Designing a Minibinder Against a Thioesterase Domain-Containing Protein

The target is the thioesterase domain-containing protein from an Alphaproteobacteria bacterium; the sequence shown may be one domain of it.

Target sequence: MSDSPEIPEGFAPIEKPSSFGQLLGPVYEREDDDGSFVRAIMVEEKHTNLGGVVHGGVLMSFVDVIMGTTSYRHAGRSGASIRIVSDFVAPARIGDWLEGRGEVVKATRSVVFARGLLTVEGRTILTATGNYKLRGEPRSDR

Starting binder sequence, the first parent sequence: NPDGDGPRGELYPFELNGKEVEVFIPSDDAAALQAKRQQLEQALADPNLTEDERDFYENNLAMVEIAQAELAAAQ

Backbone model:
Amino acid sequence: MSDSPEIPEGFAPIEKPSSFGQLLGPVYEREDDDGSFVRAIMVEEKHTNLGGVVHGGVLMSFVDVIMGTTSYRHAGRSGASIRIVSDFVAPARIGDWLEGRGEVVKATRSVVFARGLLTVEGRTILTATGNYKLRGEPRSDR
Amino acid sequence: NPDGDGPRGELYPFELNGKEVEVFIPSDDAAALQAKRQQLEQALADPNLTEDERDFYENNLAMVEIAQAELAAAQ
Repeated sequence: MSDSPEIPEGFAPIEKPSSFGQLLGPVYEREDDDGSFVRAIMVEEKHTNLGGVVHGGVLMSFVDVIMGTTSYRHAGRSGASIRIVSDFVAPARIGDWLEGRGEVVKATRSVVFARGLLTVEGRTILTATGNYKLRGEPRSDR
Repeated sequence: NPDGDGPRGELYPFELNGKEVEVFIPSDDAAALQAKRQQLEQALADPNLTEDERDFYENNLAMVEIAQAELAAAQ
């Protein structure tokens, strides 16, 4: 009997997930050679409404994680989401491998403007944009 | 003009002097976006801006530039 997880090649669980990340998780990541990343979750019952469809709040939370990580990697410091706007394009269901990707659209010294994309097997599930206010003034010598 | 509507757009939260300020940014009107961009570029040319004001205008301008690019891509 084989019970090995069927995780796509190149993915591994993220290290040190936050408490919220543990609720969504396990969250997996693949980092590509160009420095971009893909994060993913295997959709389970805990992510769904009664009909086996992923709850919209889970999709919003996951894309926020995607864009927030994108912002952090760009800026080197954490940020708080100010605004997230999403379009729910198609449902995701139990057993789906839900992938998320982010992109920095523009950054200023205090805000990262990002977009996020959630897919299942190349089909778009959700698109989003978000603004991330970079936290904490860098330690400034004035 | 039976429509009677002004330009469509969204309110975006930005920070100015430690406070949240909502700023209307047009979304589907290229002339309105260009006018807003020009106003922000003129404001940023003021040598007397505080750092908080400069940050505020720069963040607004970034969002206007994003909106311009999105509208152009939609064709």

Every structure and every outcome below is computed, a prediction of interface quality that no experiment has tested.

1. Design 1 carries the mutation Asn1Gly, in the loop at the binder's very start. Does trimming this side chain away matter? Result: The modelled interface holds level, and the parent sequence stays as it was. Asn1 has no steady contact with the target, and neither does Gly1. A position that meets nothing on the target probably has little to lose or gain there, which fits the unchanged prediction.

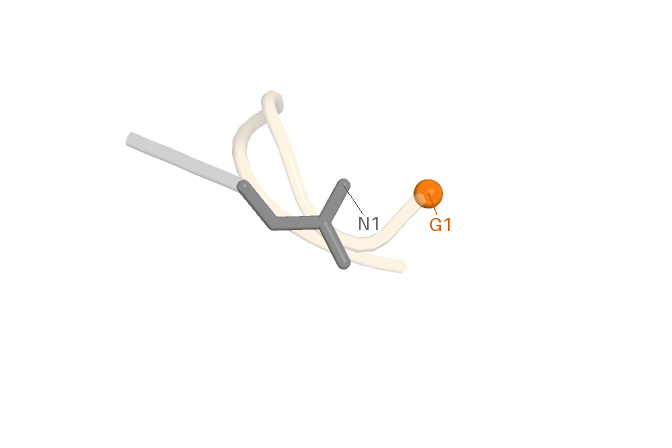
Asn1Gly, with the old side chain in gray and the new one in orange, the old binder laid onto the new pose; target residues would be blue, but none is close enough to be drawn. Throughout, dashed lines are the polar contacts of just the one model drawn; the description keeps to bonds found in a majority of the models.

2. Design 2 makes the mutation Glu22Leu in the binder's second strand, exchanging a negative charge for a greasy side chain. How does the model rank it? Result: It ranks higher than the parent sequence and becomes the new parent. Neither Glu22 nor Leu22 steadily touches the target, so the gain is not a direct one. Elsewhere, the binder's Phe14 now rests against the target's Phe113, while Pro13 gives up its contact with the target's Ile82. The new aromatic contact may contribute, but the contacts do not show how position 22 brings it about.

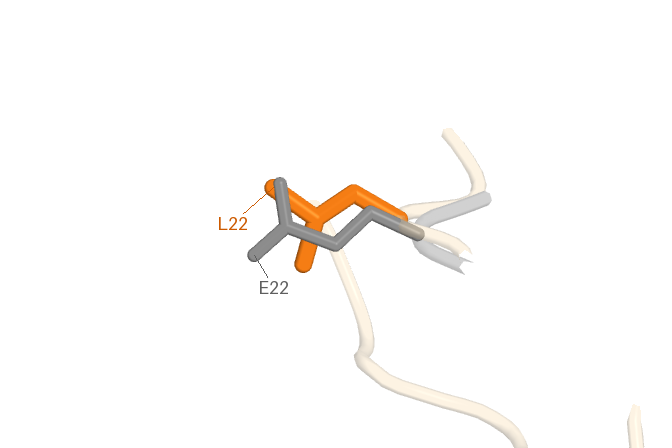
Glu22Leu in close-up, with no target residue close enough to be drawn.

3. Design 3 tests Pro13Tyr in the first strand, putting a large aromatic ring where a compact proline was. Is there an advantage in the extra size? Result: There is a large predicted loss, and the mutation is dropped. Pro13 lies against the target's Arg83, whereas Tyr13 has no steady contact at all. Two neighbors suffer as well: Phe14 leaves the target's Phe113, and Glu15 loses its salt bridge with the target's Lys133. The likeliest reading is that the bulkier ring does not fit here and disturbs the strand around it.

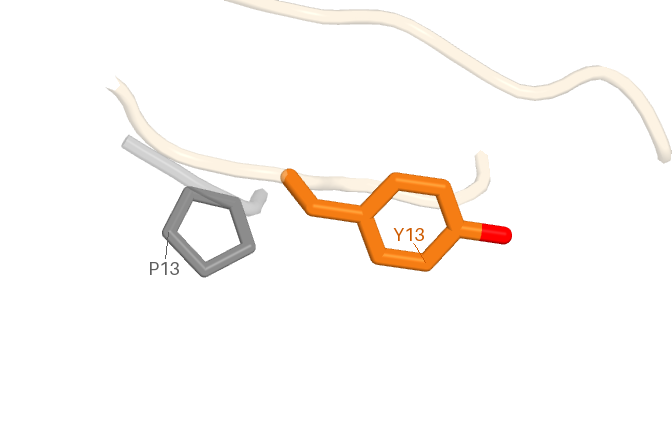
Pro13Tyr, the old binder laid onto the new pose, with no target residue close enough to be drawn.

4. Design 4 introduces Leu11Met, also in the first strand, replacing one greasy side chain with another of similar size. Would the model notice? Result: Hardly; it ranks about level with the parent sequence, which is kept. Leu11 makes only a slight contact with the target's Arg83, and Met11 does the same. With size and greasiness nearly preserved and so little contact at stake, an unchanged prediction is unsurprising.

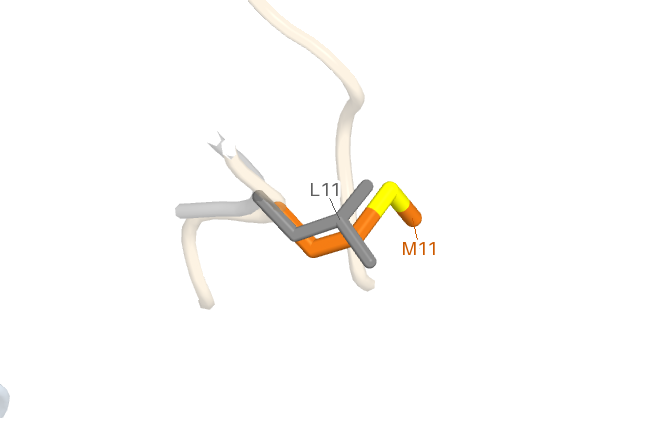
Leu11Met in close-up, with no target residue close enough to be drawn.

5. Design 5 has the mutation Phe14Glu in the first strand, turning an aromatic ring into a negatively charged chain. What happens to the interface? Result: It deteriorates badly in the model, and the parent sequence is retained. Phe14 sits against the target's Phe113, ring beside ring. With Glu14 the model no longer settles on a placement it trusts, so no new contacts can be read. A charged side chain is probably a poor partner for the greasy Phe113.

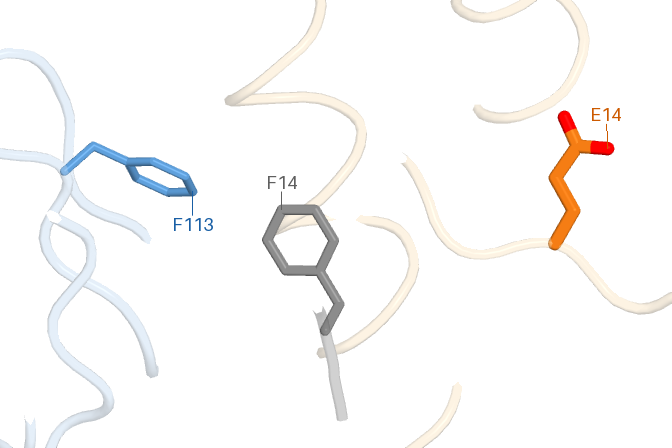
Phe14Glu, the variant laid onto the earlier design's pose, with the target's Phe113 drawn.

6. Design 6 makes the mutation Ala62Arg in the second helix, so a tiny side chain becomes a long, positively charged one. Can the interface take it? Result: The model says no: this design scores far below the parent sequence and is set aside. Ala62 nestles against the target's Lys106 and Phe113. The predicted placement of the Arg62 version is not reliable enough to interpret. Both bulk and charge could be to blame, since arginine is much larger than alanine and shares its positive charge with Lys106.

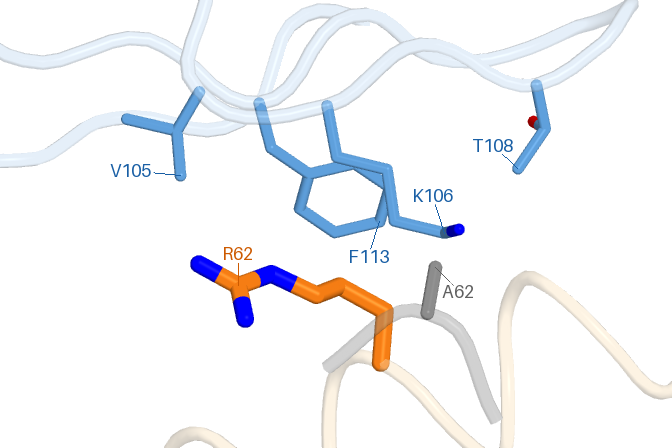
Ala62Arg in close-up, with the target's Val105, Lys106, Thr108 and Phe113 drawn.

7. Design 7 carries Asn59Leu in the second helix, similar in size but without the polar group. Is shape enough at this position? Result: Apparently not, as the design is far less likely to bind, by the model, and the parent sequence stands. Asn59 hydrogen-bonds to the target's Thr108 and Ser110 and also lies against Val111. Leu59 leaves the model without a dependable placement. Leucine's side chain cannot form hydrogen bonds, which plausibly explains much of the loss.

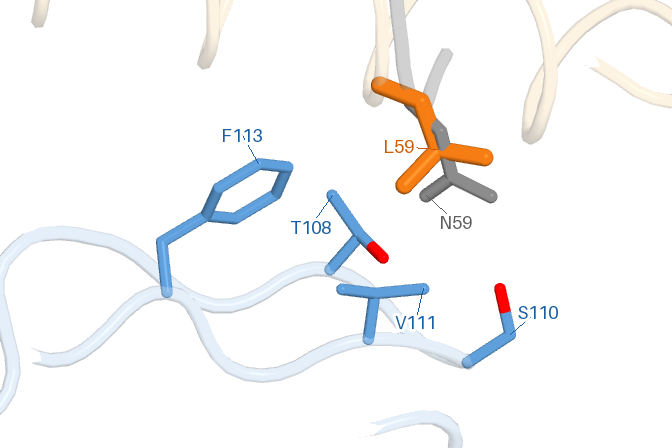
Asn59Leu in close-up, with the target's Thr108, Ser110, Val111 and Phe113 drawn.

8. Design 8 tests Asp52Glu in the second helix, keeping the negative charge but lengthening the side chain. How much can so small a change do? Result: A great deal, by the model, which ranks it far lower than the parent sequence; the mutation is not kept. Neither Asp52 nor Glu52 has a steady contact with the target. The one recorded difference is distant, where Phe14 loses its contact with the target's Phe113. That loss fits a weaker interface, but why the longer acid would cause it is not explained by the contacts.

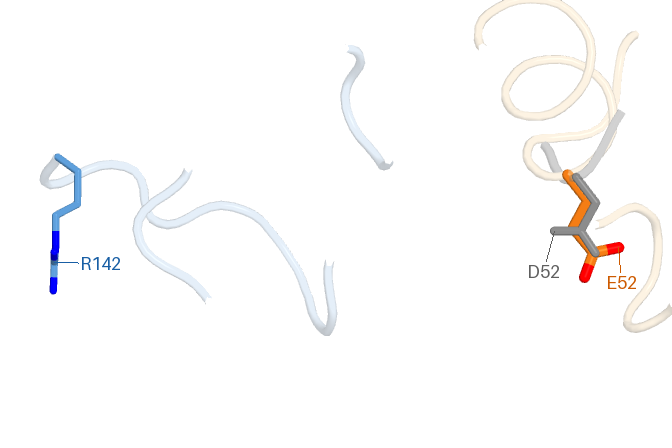
Asp52Glu in close-up, with the target's Arg142 drawn.

9. Design 9 makes the mutation Glu65Leu in the second helix, removing a negative charge and adding a greasy side chain. Which does the target prefer? Result: The charge, it seems: the design scores below the parent sequence, which is kept. Glu65 both lies against the target's Lys106 and forms a salt bridge with it. Leu65 keeps the first contact but cannot make the second. Pro13 regains its contact with the target's Ile82, though this does not make up the difference. Losing the pairing of opposite charges is the probable reason.

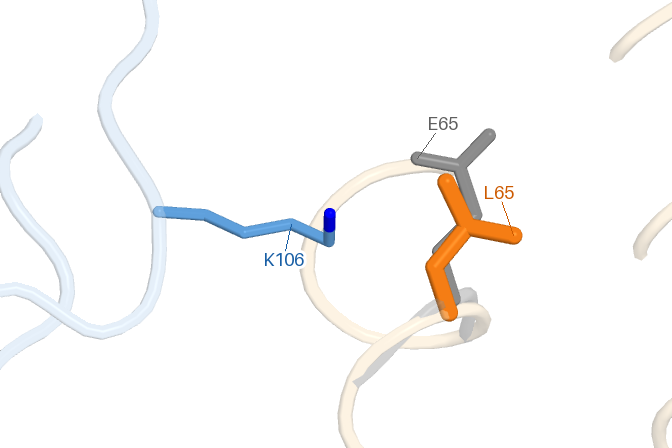
Glu65Leu in close-up, with the target's Lys106 drawn.

10. Design 10 introduces Met63Gln in the second helix, a polar side chain in place of a greasy one of similar length. Does the interface improve or deteriorate? Result: The modelled interface improves, and Gln63 is carried forward in a new parent sequence. Met63 rests against the target's Phe113. Gln63 keeps that contact and adds a hydrogen bond to the target's Asn131. The added bond is the likely source of the gain, since glutamine's polar end can pair with asparagine in a way methionine's cannot.

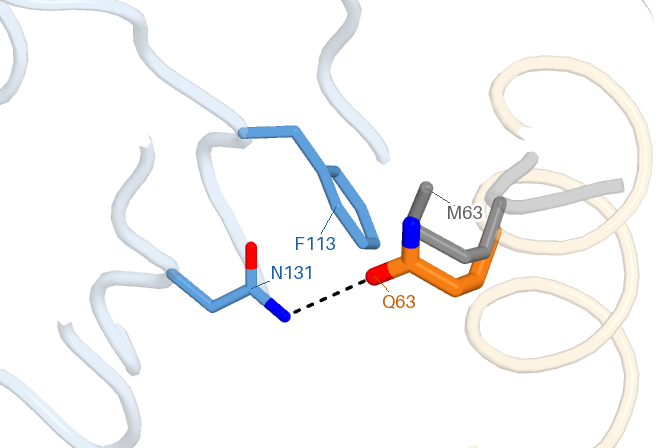
Met63Gln in close-up, with the target's Phe113 and Asn131 drawn.

11. Design 11 has the mutation Glu10Phe in the first strand, trading a negative charge for an aromatic ring. Could the ring do the same job? Result: Not in this model, which predicts a large loss, so the parent sequence is unchanged. Glu10 forms a salt bridge with the target's Arg83, while Phe10 only grazes it. Pro13 also loses its contact with Arg83, and Phe14 its contact with Phe113. Asp55 gains a hydrogen bond to the target's Ser110, without rescuing the design. An uncharged ring cannot replace the salt bridge, which probably accounts for part of the drop.

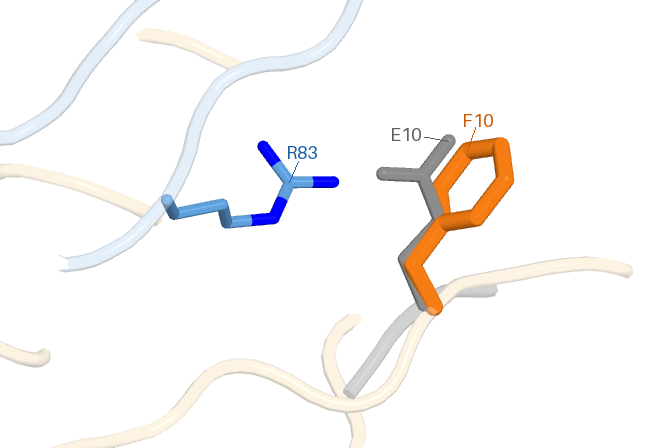
Glu10Phe in close-up, with the target's Arg83 drawn.

12. Design 12 carries Gln42Asp in the first helix, swapping a neutral polar side chain for a shorter, negatively charged one. Does the added charge register? Result: No real change is predicted, and the parent sequence remains in place. Gln42 has no steady contact with the target, and Asp42 has none either. The new charge probably lies too far from the target to matter much.

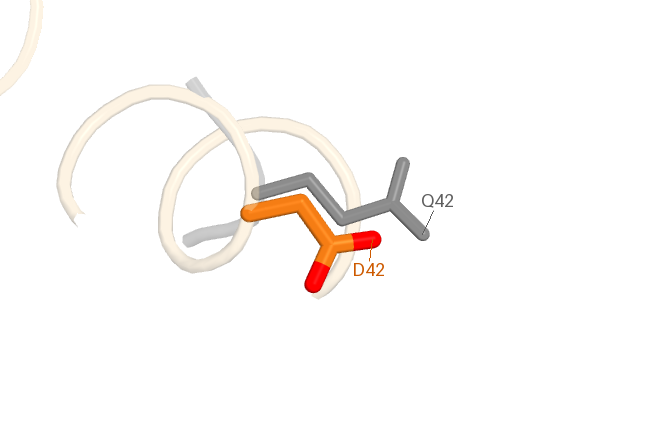
Gln42Asp in close-up, with no target residue close enough to be drawn.

13. Design 13 makes the mutation Glu20Thr in the second strand, replacing a negative charge with a smaller, neutral side chain. Where does it rank? Result: Above the parent sequence, so Thr20 is kept and this design becomes the parent. Neither Glu20 nor Thr20 steadily touches the target. The recorded change is in the second helix, where Asp55 now also lies against the target's Arg109. That extra contact agrees with the predicted gain, but the contacts do not reveal how position 20 influences it.

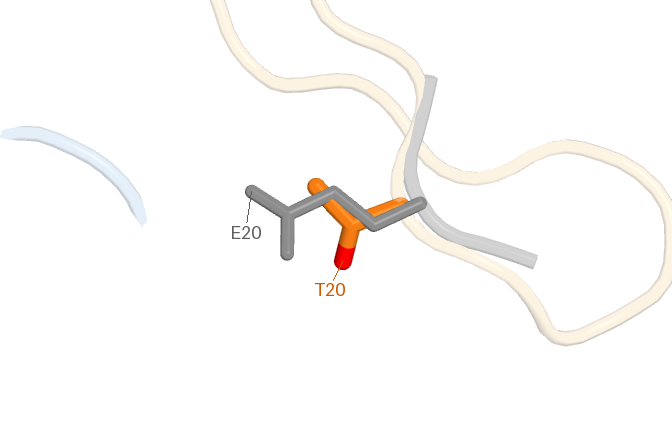
Glu20Thr in close-up, with no target residue close enough to be drawn.

14. Design 14 returns to position 13 in the first strand with Pro13Ala, a smaller side chain this time. Is less better here? Result: The model predicts a loss, and proline stays in the parent sequence. Pro13 lies against the target's Arg83; Ala13 manages only a faint contact with Ile82. Leu11 gains a hydrogen bond from its backbone to Arg83, and Asp55 gains one to Ser110, but Asp55 no longer lies against Arg109. Alanine probably offers too little surface to replace proline's contact.

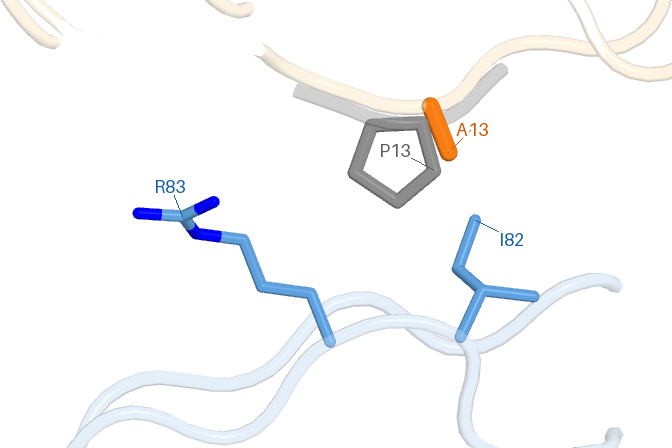
Pro13Ala in close-up, with the target's Ile82 and Arg83 drawn.

15. Design 15 tests Glu51Asp in the second helix, the same charge on a shorter side chain. Does the length count? Result: Not noticeably: it ranks about equal to the parent sequence, which is kept. Glu51 forms a salt bridge with the target's Arg109, and Asp51 is left with only a marginal contact. The shorter chain probably reaches less well, yet the prediction does not suffer, so this salt bridge may add little.

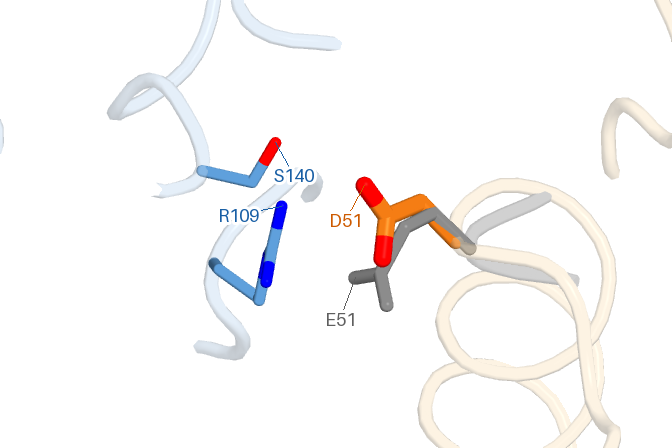
Glu51Asp in close-up, with the target's Arg109 and Ser140 drawn.

16. Design 16 makes the mutation Asn59Ser in the second helix, polar still, but smaller. Is a polar group all this position needs? Result: It seems not, because the design is less likely to bind, by the model, and Asn59 is retained. Ser59 keeps the hydrogen bond to the target's Thr108 but loses the one to Ser110 and the contact with Val111. Asp55 picks up a hydrogen bond to Ser110, and Glu15 now lies against Lys133, neither enough to compensate. Serine's smaller size is the likely handicap.

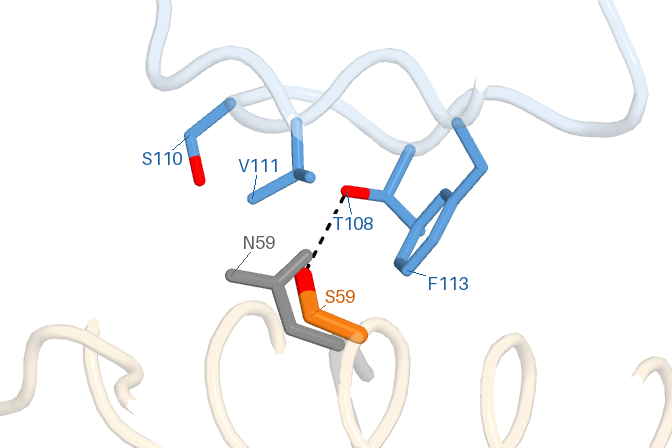
Asn59Ser in close-up, with the target's Thr108, Ser110, Val111 and Phe113 drawn.

17. Design 17 introduces Asp55Glu in the second helix, a longer acid in place of a short one. Does the extra reach help or hinder? Result: It hinders, with a predicted loss that leaves the parent sequence as it was. Asp55 lies against the target's Arg109 and forms a salt bridge with it. Glu55 keeps the contact but not the salt bridge, and its charge comes near the target's Glu137, also negative. Repulsion between the like charges may add to the cost of the lost pairing.

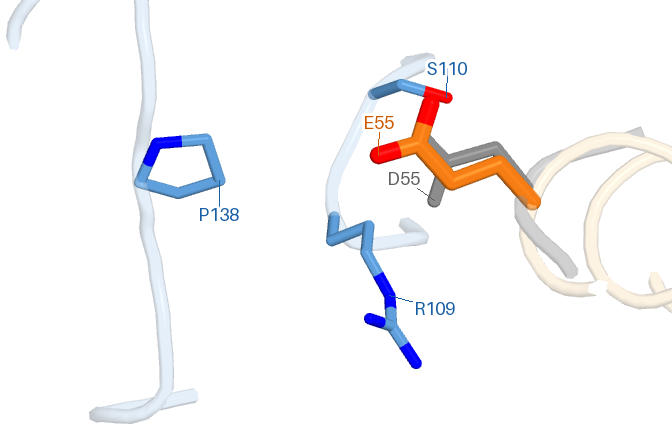
Asp55Glu in close-up, with the target's Arg109, Ser110 and Pro138 drawn.

18. Design 18 carries Glu51Ala in the second helix, removing the charge and most of the side chain. Can the binder do without them? Result: By the model it can, since the ranking is about the same, and the parent sequence is kept. Ala51 has no steady contact, so the salt bridge with the target's Arg109 is gone, and Asp55 no longer lies against that arginine. Glu70, meanwhile, forms a salt bridge with the target's Arg115. This new pairing may offset the loss, or the charge at position 51 may simply matter little.

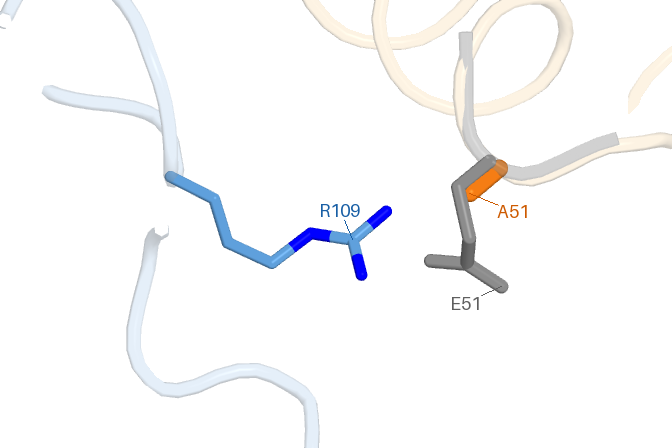
Glu51Ala in close-up, with the target's Arg109 drawn.

The best design overall is design 13, which combines Glu22Leu, Met63Gln and Glu20Thr and ranks far above the starting design, with a predicted interface the model is confident in.

Final binder sequence: NPDGDGPRGELYPFELNGKTVLVFIPSDDAAALQAKRQQLEQALADPNLTEDERDFYENNLAQVEIAQAELAAAQ

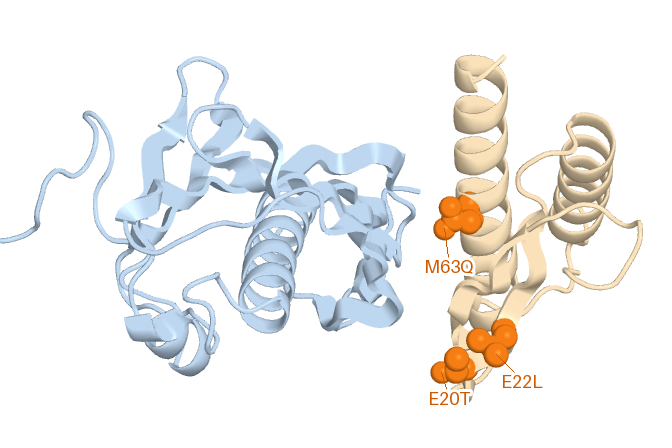
The whole final complex, with the target in pale blue, the binder in pale orange, and the side chains that differ from the start as orange spheres.

What does this target want from a binder? The predictions favor two contact surfaces, the first strand and the second helix, with charges matched to the target's basic residues and compact or greasy side chains set around Phe113.

On the first strand, they favor an acid at position 10 to pair with Arg83, and proline at 13, where both a larger and a smaller side chain rank lower. Position 14 wants an aromatic ring against Phe113, not a charge. Tyr12 beside Arg83 and Glu15 paired with Lys133 also belong to the final interface, though neither was varied.

On the second helix, position 59 favors asparagine, which is both polar enough to hydrogen-bond with Thr108 and Ser110 and large enough to reach Val111. Position 62 favors a small side chain; a long, positive one is best avoided beside Lys106. Glutamine suits 63, touching Phe113 while bonding to Asn131. Position 65 favors an acid for Lys106, and 55 favors the shorter acid, aspartate, for Arg109. Ile66, against Val105, Lys106 and Phe113, was never varied.

Contact alone is not the whole story. Position 51 tolerates losing its salt bridge, while Asp52, which has no steady contact, ranks far better than the slightly longer glutamate. Replacing the acids at 20 and 22 in the second strand is predicted to help, for reasons the contacts leave open. Positions 1, 11 and 42 accept the single changes tried there, so they look like poor places to seek large gains.